# A nanobody against 40S ribosomal protein S13-2

An arginine stood at the centre of this site, on a helical surface with more arginines beside it, a hydrophobic patch to one side and tyrosines to the other. The target was 40S ribosomal protein S13-2 from lamiids, possibly a single domain of it, and the binder was a nanobody (VHH). Every structure and every change in binding described here came from a computer model that judged predicted interfaces, and none was measured.

Target sequence: MCVKSVTGSKILRILKAHGLAPEIPEDLYHLIKKAVAIRKHLERNRKDKDSKFRLILVESRIHRLARYYKKTKKLPPVWKYESTTASTLVA

Starting nanobody: QVQLQESGGGLVQPGGSLRLSCAASGSVTSIYNNGWYRQAPGKQRELVAAILHLDRLIYADSVKGRFTISRDNAKNTVYLQMNSLKPEDTAVYYCTAELDDSPLTYWGQGTQVTVSS

This is the structural model for those sequences.
Amino acid sequence: MCVKSVTGSKILRILKAHGLAPEIPEDLYHLIKKAVAIRKHLERNRKDKDSKFRLILVESRIHRLARYYKKTKKLPPVWKYESTTASTLVA
Amino acid sequence: QVQLQESGGGLVQPGGSLRLSCAASGSVTSIYNNGWYRQAPGKQRELVAAILHLDRLIYADSVKGRFTISRDNAKNTVYLQMNSLKPEDTAVYYCTAELDDSPLTYWGQGTQVTVSS
């Protein structure tokens, strides 16, 4: 039961307080934020191959941490990183 | 705990070659990613090369065709073969390892590579 008069970030905090939305671990959150930033840069600079390879590295780290946190139950087993919607995880 | 130790750095003339090694020791289980970074004086640390899960390879544009990353997972060792070295390659080189069962990135202490005539 979320009240829409609460801001979007407060709604997530309320859900986390009631155990309804798991927290994204801080290191994973920062990697996702970095991946979103690199992807946004690549939209304007499509031929920047260094950033393209940096994105591949960052996303590999995201997948590794997600697997680790699912095994240690810090993330739900159905949680998935998707590059197309990742910006909604860090807004 | 995992410790990383780089070796193979030194002084070399332009056009020369060096081979860096980085051995992981301690509680090493399954290595997921390995990487090499470098930092020149007054500059930010930058990625040089990485060998990722399933042996996907990444190279910085500045080293493509000259540097080769490889690894021997049985020895928990990653290598960087550096050919056709240039003065611009002068830096401290650091290796990294990321294990499947840890959230940490482990870093070595660094090894100095100096390319000068």

Residues are numbered sequentially along each chain, without an antibody numbering scheme, and edits always refer to the nanobody.

The central arginine was the target's Arg64. In the starting model, the nanobody's CDR3 wrapped around it: Glu98 formed salt bridges with the target's Arg61 and Arg64, while Leu99 and Ser102 made backbone hydrogen bonds to Arg64. Further along the loop, Asp100 paired with the target's Arg67 and Pro103 rested on its Tyr68. From CDR1, Tyr32 lay against Arg64 and Asn33 hydrogen-bonded to the target's Ser60. CDR2 and the nearby framework covered the hydrophobic patch, made up of the target's Phe53, Ile56 and Leu57.

Each candidate was built from the current lead and compared with it, beginning with the starting nanobody.

## I58Q+E98M+L99P

I58Q+E98M+L99P was predicted to bind far more weakly and was dropped. The model could not place it reliably, so only the old contacts offered clues. Ile58 in CDR2 had covered the hydrophobic patch, a poor setting for polar glutamine. Methionine could not reproduce Glu98's salt bridges to the target's Arg61 and Arg64, and proline at 99 would have constrained a backbone that hydrogen-bonded to Arg64. Any of these could have been responsible.

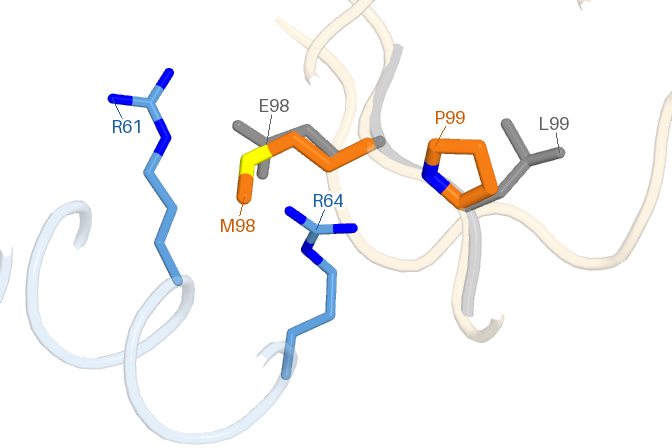
E98M and L99P are overlaid on the earlier design's pose near the target's Arg61 and Arg64, with old side chains in gray, new ones in orange and target residues in blue. These views use one predicted model apiece and draw its polar contacts as dashes; the text counts only contacts that most of the models share.

## Y32F+D100F+P103V

With Y32F+D100F+P103V, predicted affinity fell sharply, and the lead was unchanged. No dependable pose emerged. Phenylalanine kept the ring that Tyr32 had laid against the target's Arg64, but at 100 it removed the charge that had paired with Arg67. Valine replaced the rigid proline that had sat on the target's Tyr68, which may have loosened CDR3.

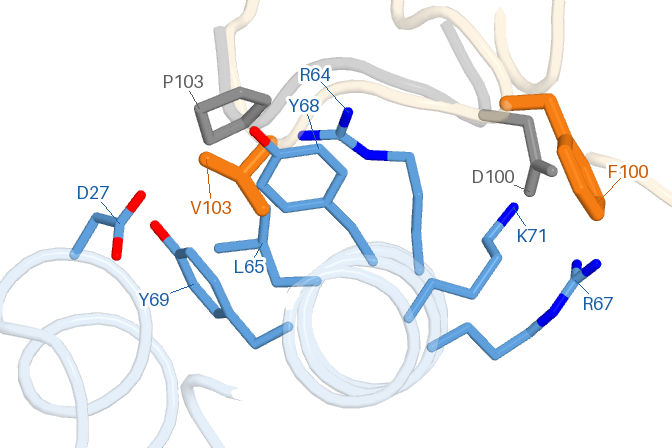
P103V and D100F are superimposed on the earlier design's pose, with the target's Arg64, Arg67 and Tyr68 among the residues drawn.

## Y32F+N33E+S102T

Y32F+N33E+S102T was predicted to weaken binding greatly and was set aside. Its position on the target was uncertain. An extra acid might seem suited to so basic a site, but Asn33's partner had been the target's neutral Ser60, and glutamate is longer and cannot donate a hydrogen bond. Threonine added a branch at 102, beside a backbone hydrogen bond to Arg64. Neither effect could be separated from the loss of Tyr32's hydroxyl.

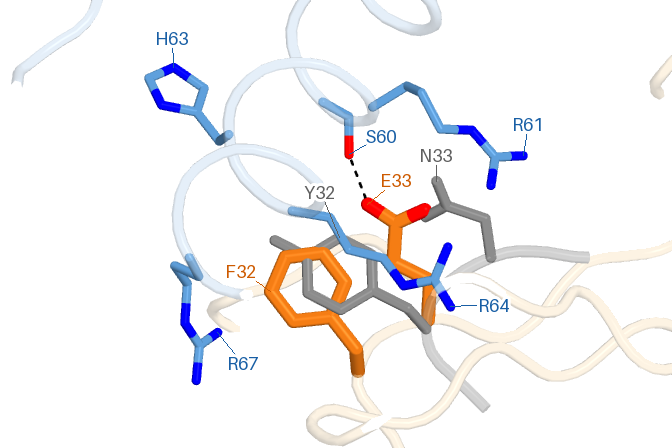
Y32F and N33E are shown beside the target's Ser60, Arg61, His63, Arg64 and Arg67.

## Y32H+D101S

Predicted affinity dropped steeply for Y32H+D101S, which was discarded. The model again settled on no trustworthy arrangement. Histidine offered the target's Arg64 a smaller, more polar ring than tyrosine had. Asp101 in CDR3 had only grazed the target's Tyr68, so its contacts explained little, although its charge may have helped near the arginines.

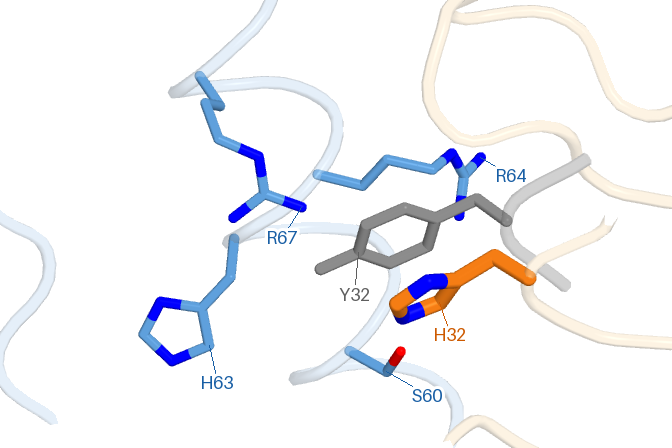
Y32H appears with the target's Ser60, His63, Arg64 and Arg67.

## S102V+L104Y

S102V+L104Y was predicted to bind more weakly, so the starting nanobody remained the lead. Val102 kept the backbone hydrogen bond to the target's Arg64, showing that this bond did not require a serine side chain. Tyr104 only brushed Arg64, as leucine had. The contacts at these CDR3 positions were essentially the same and did not account for the loss.

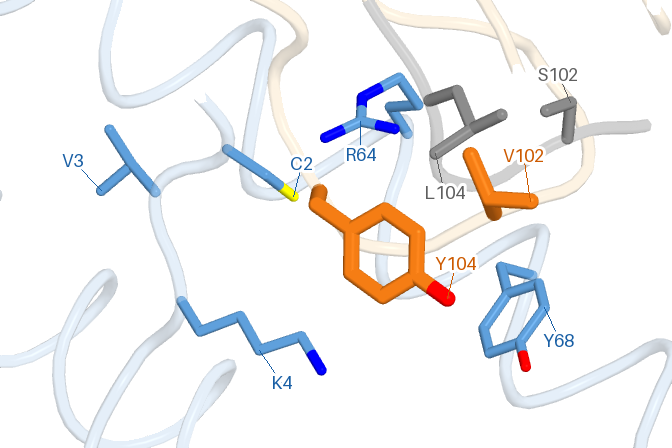
S102V and L104Y are drawn with the target's Arg64 and Tyr68 and its Cys2, Val3 and Lys4.

## L99Y+T105V

L99Y+T105V was predicted to bind far more tightly and became the current lead. The contacts gave little explanation for so large a gain. Position 99 lost its backbone hydrogen bond to the target's Arg64, which the new tyrosine touched only lightly. Val105 came just within reach of Arg61 and Arg64, where threonine had made no consistent contact.

Tyrosine and valine both favor an extended backbone, so they may have steadied CDR3 around the arginines. That was only an inference, and neither edit was tested alone.

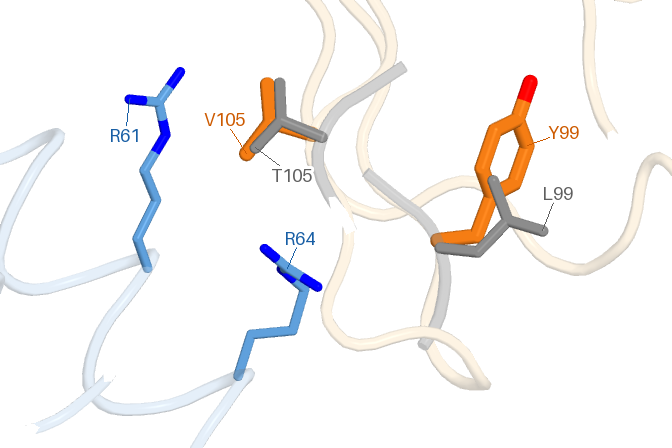
T105V and L99Y are shown near the target's Arg61 and Arg64.

## Y32Q+N33Q+L52S

Y32Q+N33Q+L52S lowered predicted affinity by a wide margin and was not kept. No reliable complex was modelled. The edits took away the aromatic ring beside the target's Arg64 and lengthened the amide that had reached its Ser60. They also put a small polar serine in CDR2 where Leu52 had rested on the target's Leu57, plausibly uncovering hydrophobic surface.

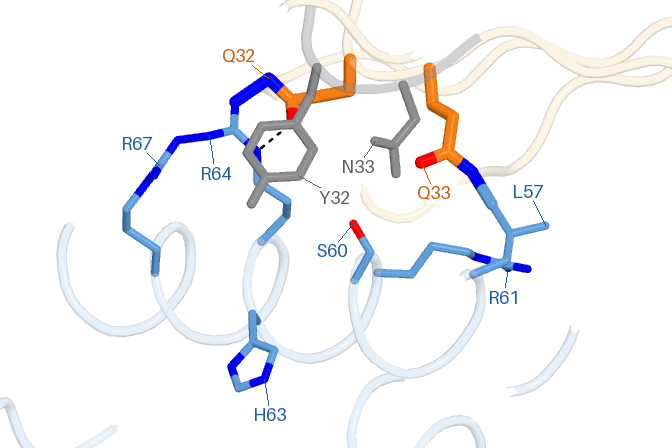
Y32Q and N33Q are pictured with target residues including Leu57, Ser60 and Arg64.

## S102A+P103D

For S102A+P103D, the model predicted much weaker binding, and the lead stood. The candidate could not be docked with confidence. Since valine had preserved the backbone hydrogen bond from 102 to the target's Arg64, suspicion fell more on the loss of Pro103. Aspartate is more flexible and poorly suited to lying on the target's Tyr68, though the alanine could also have contributed.

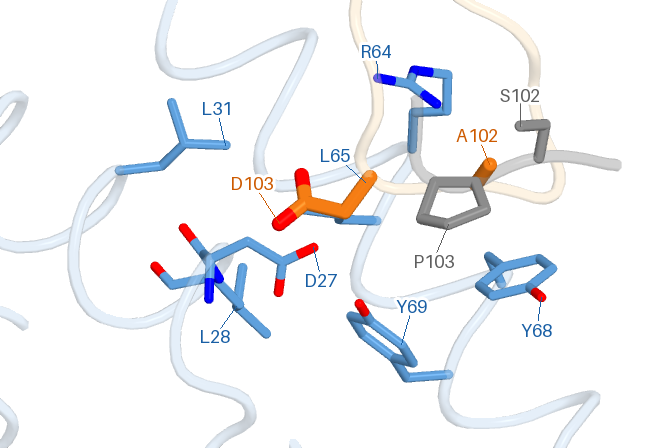
P103D and S102A are laid onto the earlier design's pose, near the target's Asp27, Arg64, Leu65, Tyr68 and Tyr69.

## R56F+P103W+L104E

R56F+P103W+L104E was also predicted to weaken binding severely and was abandoned. Its binding mode was unresolved. The nanobody's Arg56 in CDR2 had leaned on the target's Ile56, Pro103 had lain on Tyr68, and Leu104 had only skimmed Arg64. Branched, acidic and aromatic replacements for Pro103 had now all accompanied a lost pose. This suggested that proline's compact ring or fixed backbone mattered, although other edits were always present.

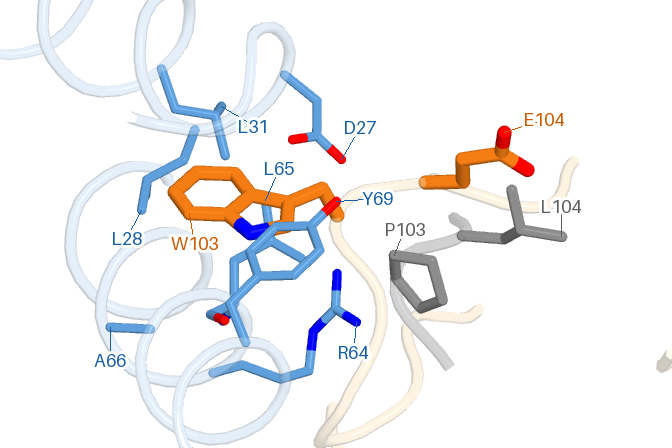
P103W and L104E are overlaid on the earlier design's pose, with target residues including Leu31, Arg64, Leu65 and Tyr69.

## Y99Q+D101M

Predicted affinity fell with Y99Q+D101M, and the lead kept Tyr99 and Asp101. Met101 actually made more contact, settling against the target's Arg67, Tyr68 and Lys71, whereas aspartate had only grazed Tyr68. Gln99 touched Arg64 as lightly as tyrosine had. The added packing may have been outweighed by losing an acid near basic residues, or by losing whatever support Tyr99 gave the loop.

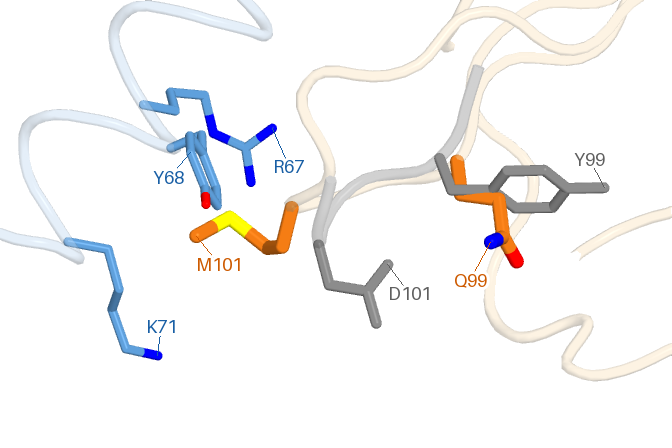
D101M and Y99Q are shown with the target's Arg67, Tyr68 and Lys71.

## R56H+E98Q

R56H+E98Q was predicted to bind much more weakly and went no further. The model found no convincing placement. Glutamine has nearly the shape of glutamate but lacks the charge for salt bridges with the target's Arg61 and Arg64. Together with the earlier methionine, this pointed to a need for an acid at 98. Histidine could also have disturbed the contact between the nanobody's Arg56 and the target's Ile56.

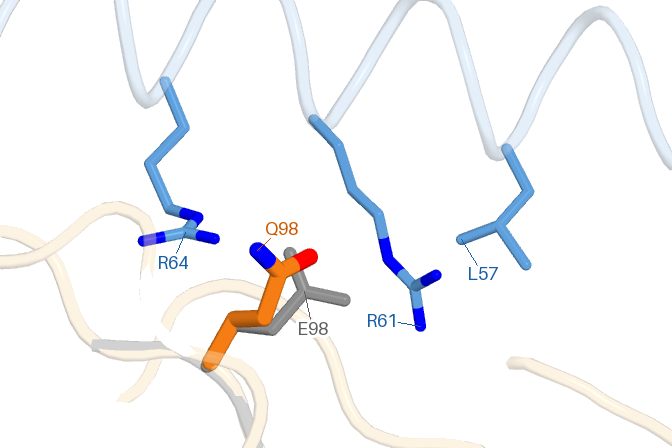
E98Q is superimposed on the earlier design's pose beside the target's Leu57, Arg61 and Arg64.

## Y32S+R56T

Y32S+R56T was predicted to weaken binding and did not replace the lead. Ser32 still lay against the target's Arg64, so a ring was not essential for that contact, but Thr56 no longer reached the target's Ile56. Elsewhere, the nanobody's His53 came to rest on Arg67, and its framework Asp61 lost a backbone hydrogen bond to the target's Asp50. The smaller side chains may have covered less surface and let the nanobody shift.

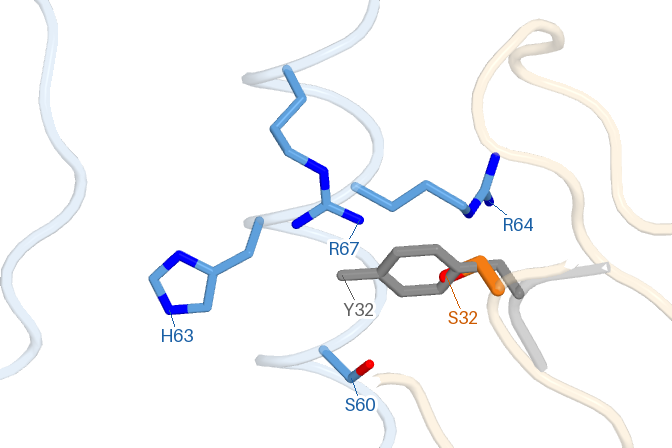
Y32S is drawn next to the target's Ser60, His63, Arg64 and Arg67.

## Y32R+N33L

A large fall in predicted affinity followed Y32R+N33L, which was rejected. There was no credible pose to inspect. Arginine at 32 would have brought positive charge up to the target's Arg64, and leucine's side chain could not replace Asn33's hydrogen bond to Ser60. Both were plausible liabilities.

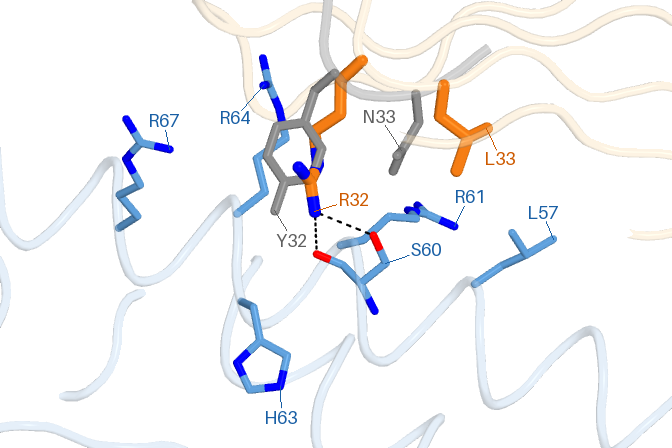
Y32R and N33L appear among target residues including Ser60, Arg61, Arg64 and Arg67.

## L52V+D100L

L52V+D100L was predicted to bind more weakly, leaving the lead in place. Leu52 had sat firmly on the target's Leu57, while the shorter valine only just reached Leu57 and Ser60. Leu100 lay against the target's Arg67 but could not form aspartate's salt bridge. The nanobody's Tyr32 gained contact with Ser60, apparently too little to compensate.

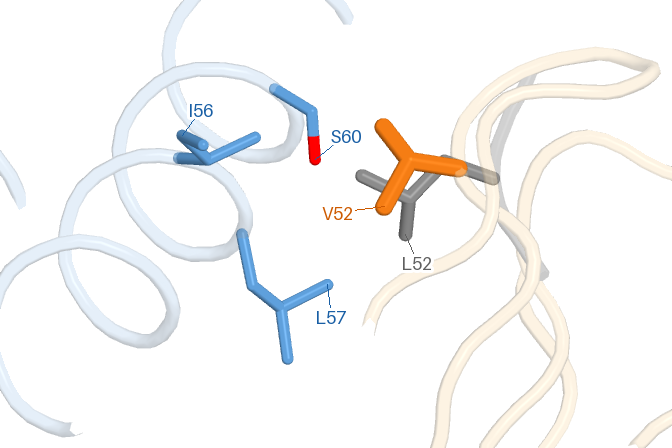
L52V is shown facing the target's Ile56, Leu57 and Ser60.

## I58A+D100E

Predicted affinity rose with I58A+D100E, which became the current lead. Glu100 kept the salt bridge to the target's Arg67, and its extra length may have allowed a more comfortable geometry. Ala58 stayed on the target's Phe53 but gave up isoleucine's contact with Ile56. The nanobody's Leu47 and Ala50 meanwhile closed in on Phe53, perhaps offsetting the smaller side chain. The gain could not be assigned to either edit.

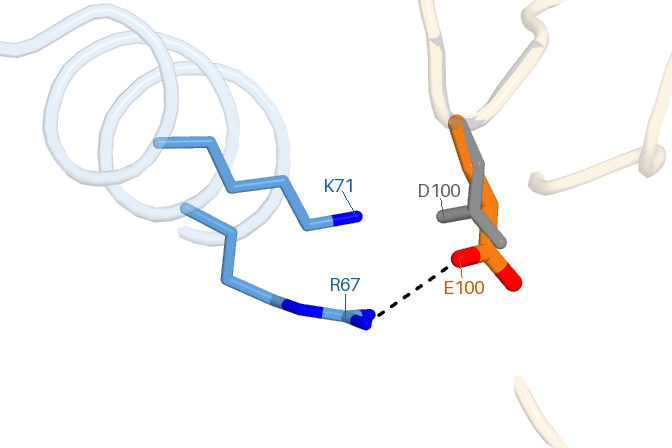
D100E is pictured with the target's Arg67 and Lys71.

## S30V+L57K+A58I

S30V+L57K+A58I was predicted to strengthen binding and took over as the current lead. The restored Ile58 covered both Phe53 and Ile56 of the target again. Neither the nanobody's position 30 in CDR1 nor its position 57 in CDR2 made steady target contact before or after, so any contribution from them was probably indirect.

Elsewhere on the nanobody, Tyr99 gained a backbone hydrogen bond to the target's Arg64, Leu52 moved from the target's Leu57 to Ser60, and Ala50 left Phe53. Refilling the hydrophobic patch was a reasonable explanation. If it was the cause, the previous gain probably owed more to Glu100 than to Ala58.

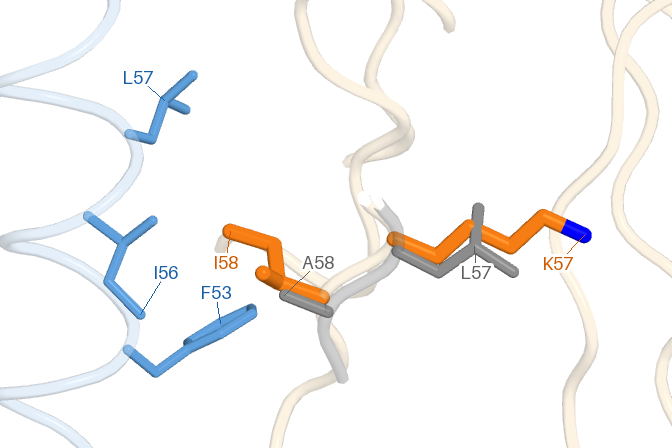
A58I and L57K are drawn with the target's Phe53, Ile56 and Leu57.

## The final design: S30V+L57K+L99Y+D100E+T105V

This last lead was the best design overall. It was predicted to bind far more tightly than the starting nanobody, and its interface was modelled with confidence.

Final nanobody: QVQLQESGGGLVQPGGSLRLSCAASGSVTVIYNNGWYRQAPGKQRELVAAILHLDRKIYADSVKGRFTISRDNAKNTVYLQMNSLKPEDTAVYYCTAEYEDSPLVYWGQGTQVTVSS

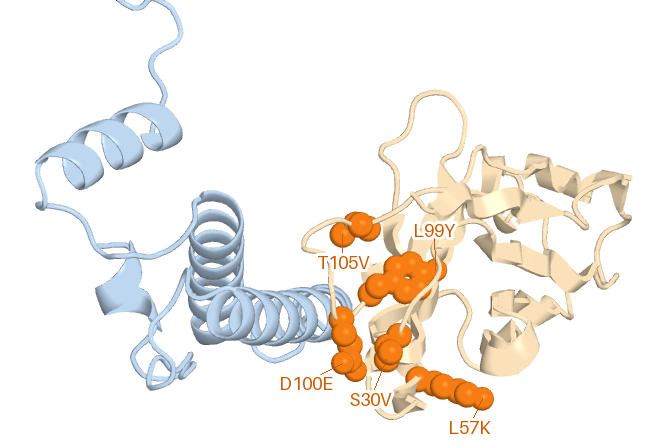
The whole final complex is shown with the target in pale blue, the nanobody in pale orange and the side chains that differ from the start as orange spheres.

## What the predictions favored

The predictions favored acids in CDR3 facing the target's arginines: glutamate at 98 for Arg61 and Arg64, and glutamate or aspartate at 100 for Arg67. They also favored a loop that offered backbone hydrogen bonds to Arg64, from Tyr99, Ser102 and Pro103 in the final model. Pro103 also lay on the target's Tyr68 and Val105 on its Arg61. The largest predicted gain came from Tyr99 and Val105 together.

At the target's Phe53, Ile56 and Leu57, the preference was for aliphatic side chains, supplied by the nanobody's Leu47 and Ile58, with Leu52 alongside at Ser60. Around the centre, the best design kept Tyr32 against the target's Arg64 and hydrogen bonds from Asn33 to Ser60, framework Tyr37 to Arg61 and His53 to Arg67.

The changes to avoid were removing the acids at 98, 100 or 101, replacing Pro103, altering Tyr32 or Asn33, and shrinking Leu52. Every candidate with one of these was predicted to bind more weakly, though each carried other edits too, so these were patterns across candidates and not isolated effects.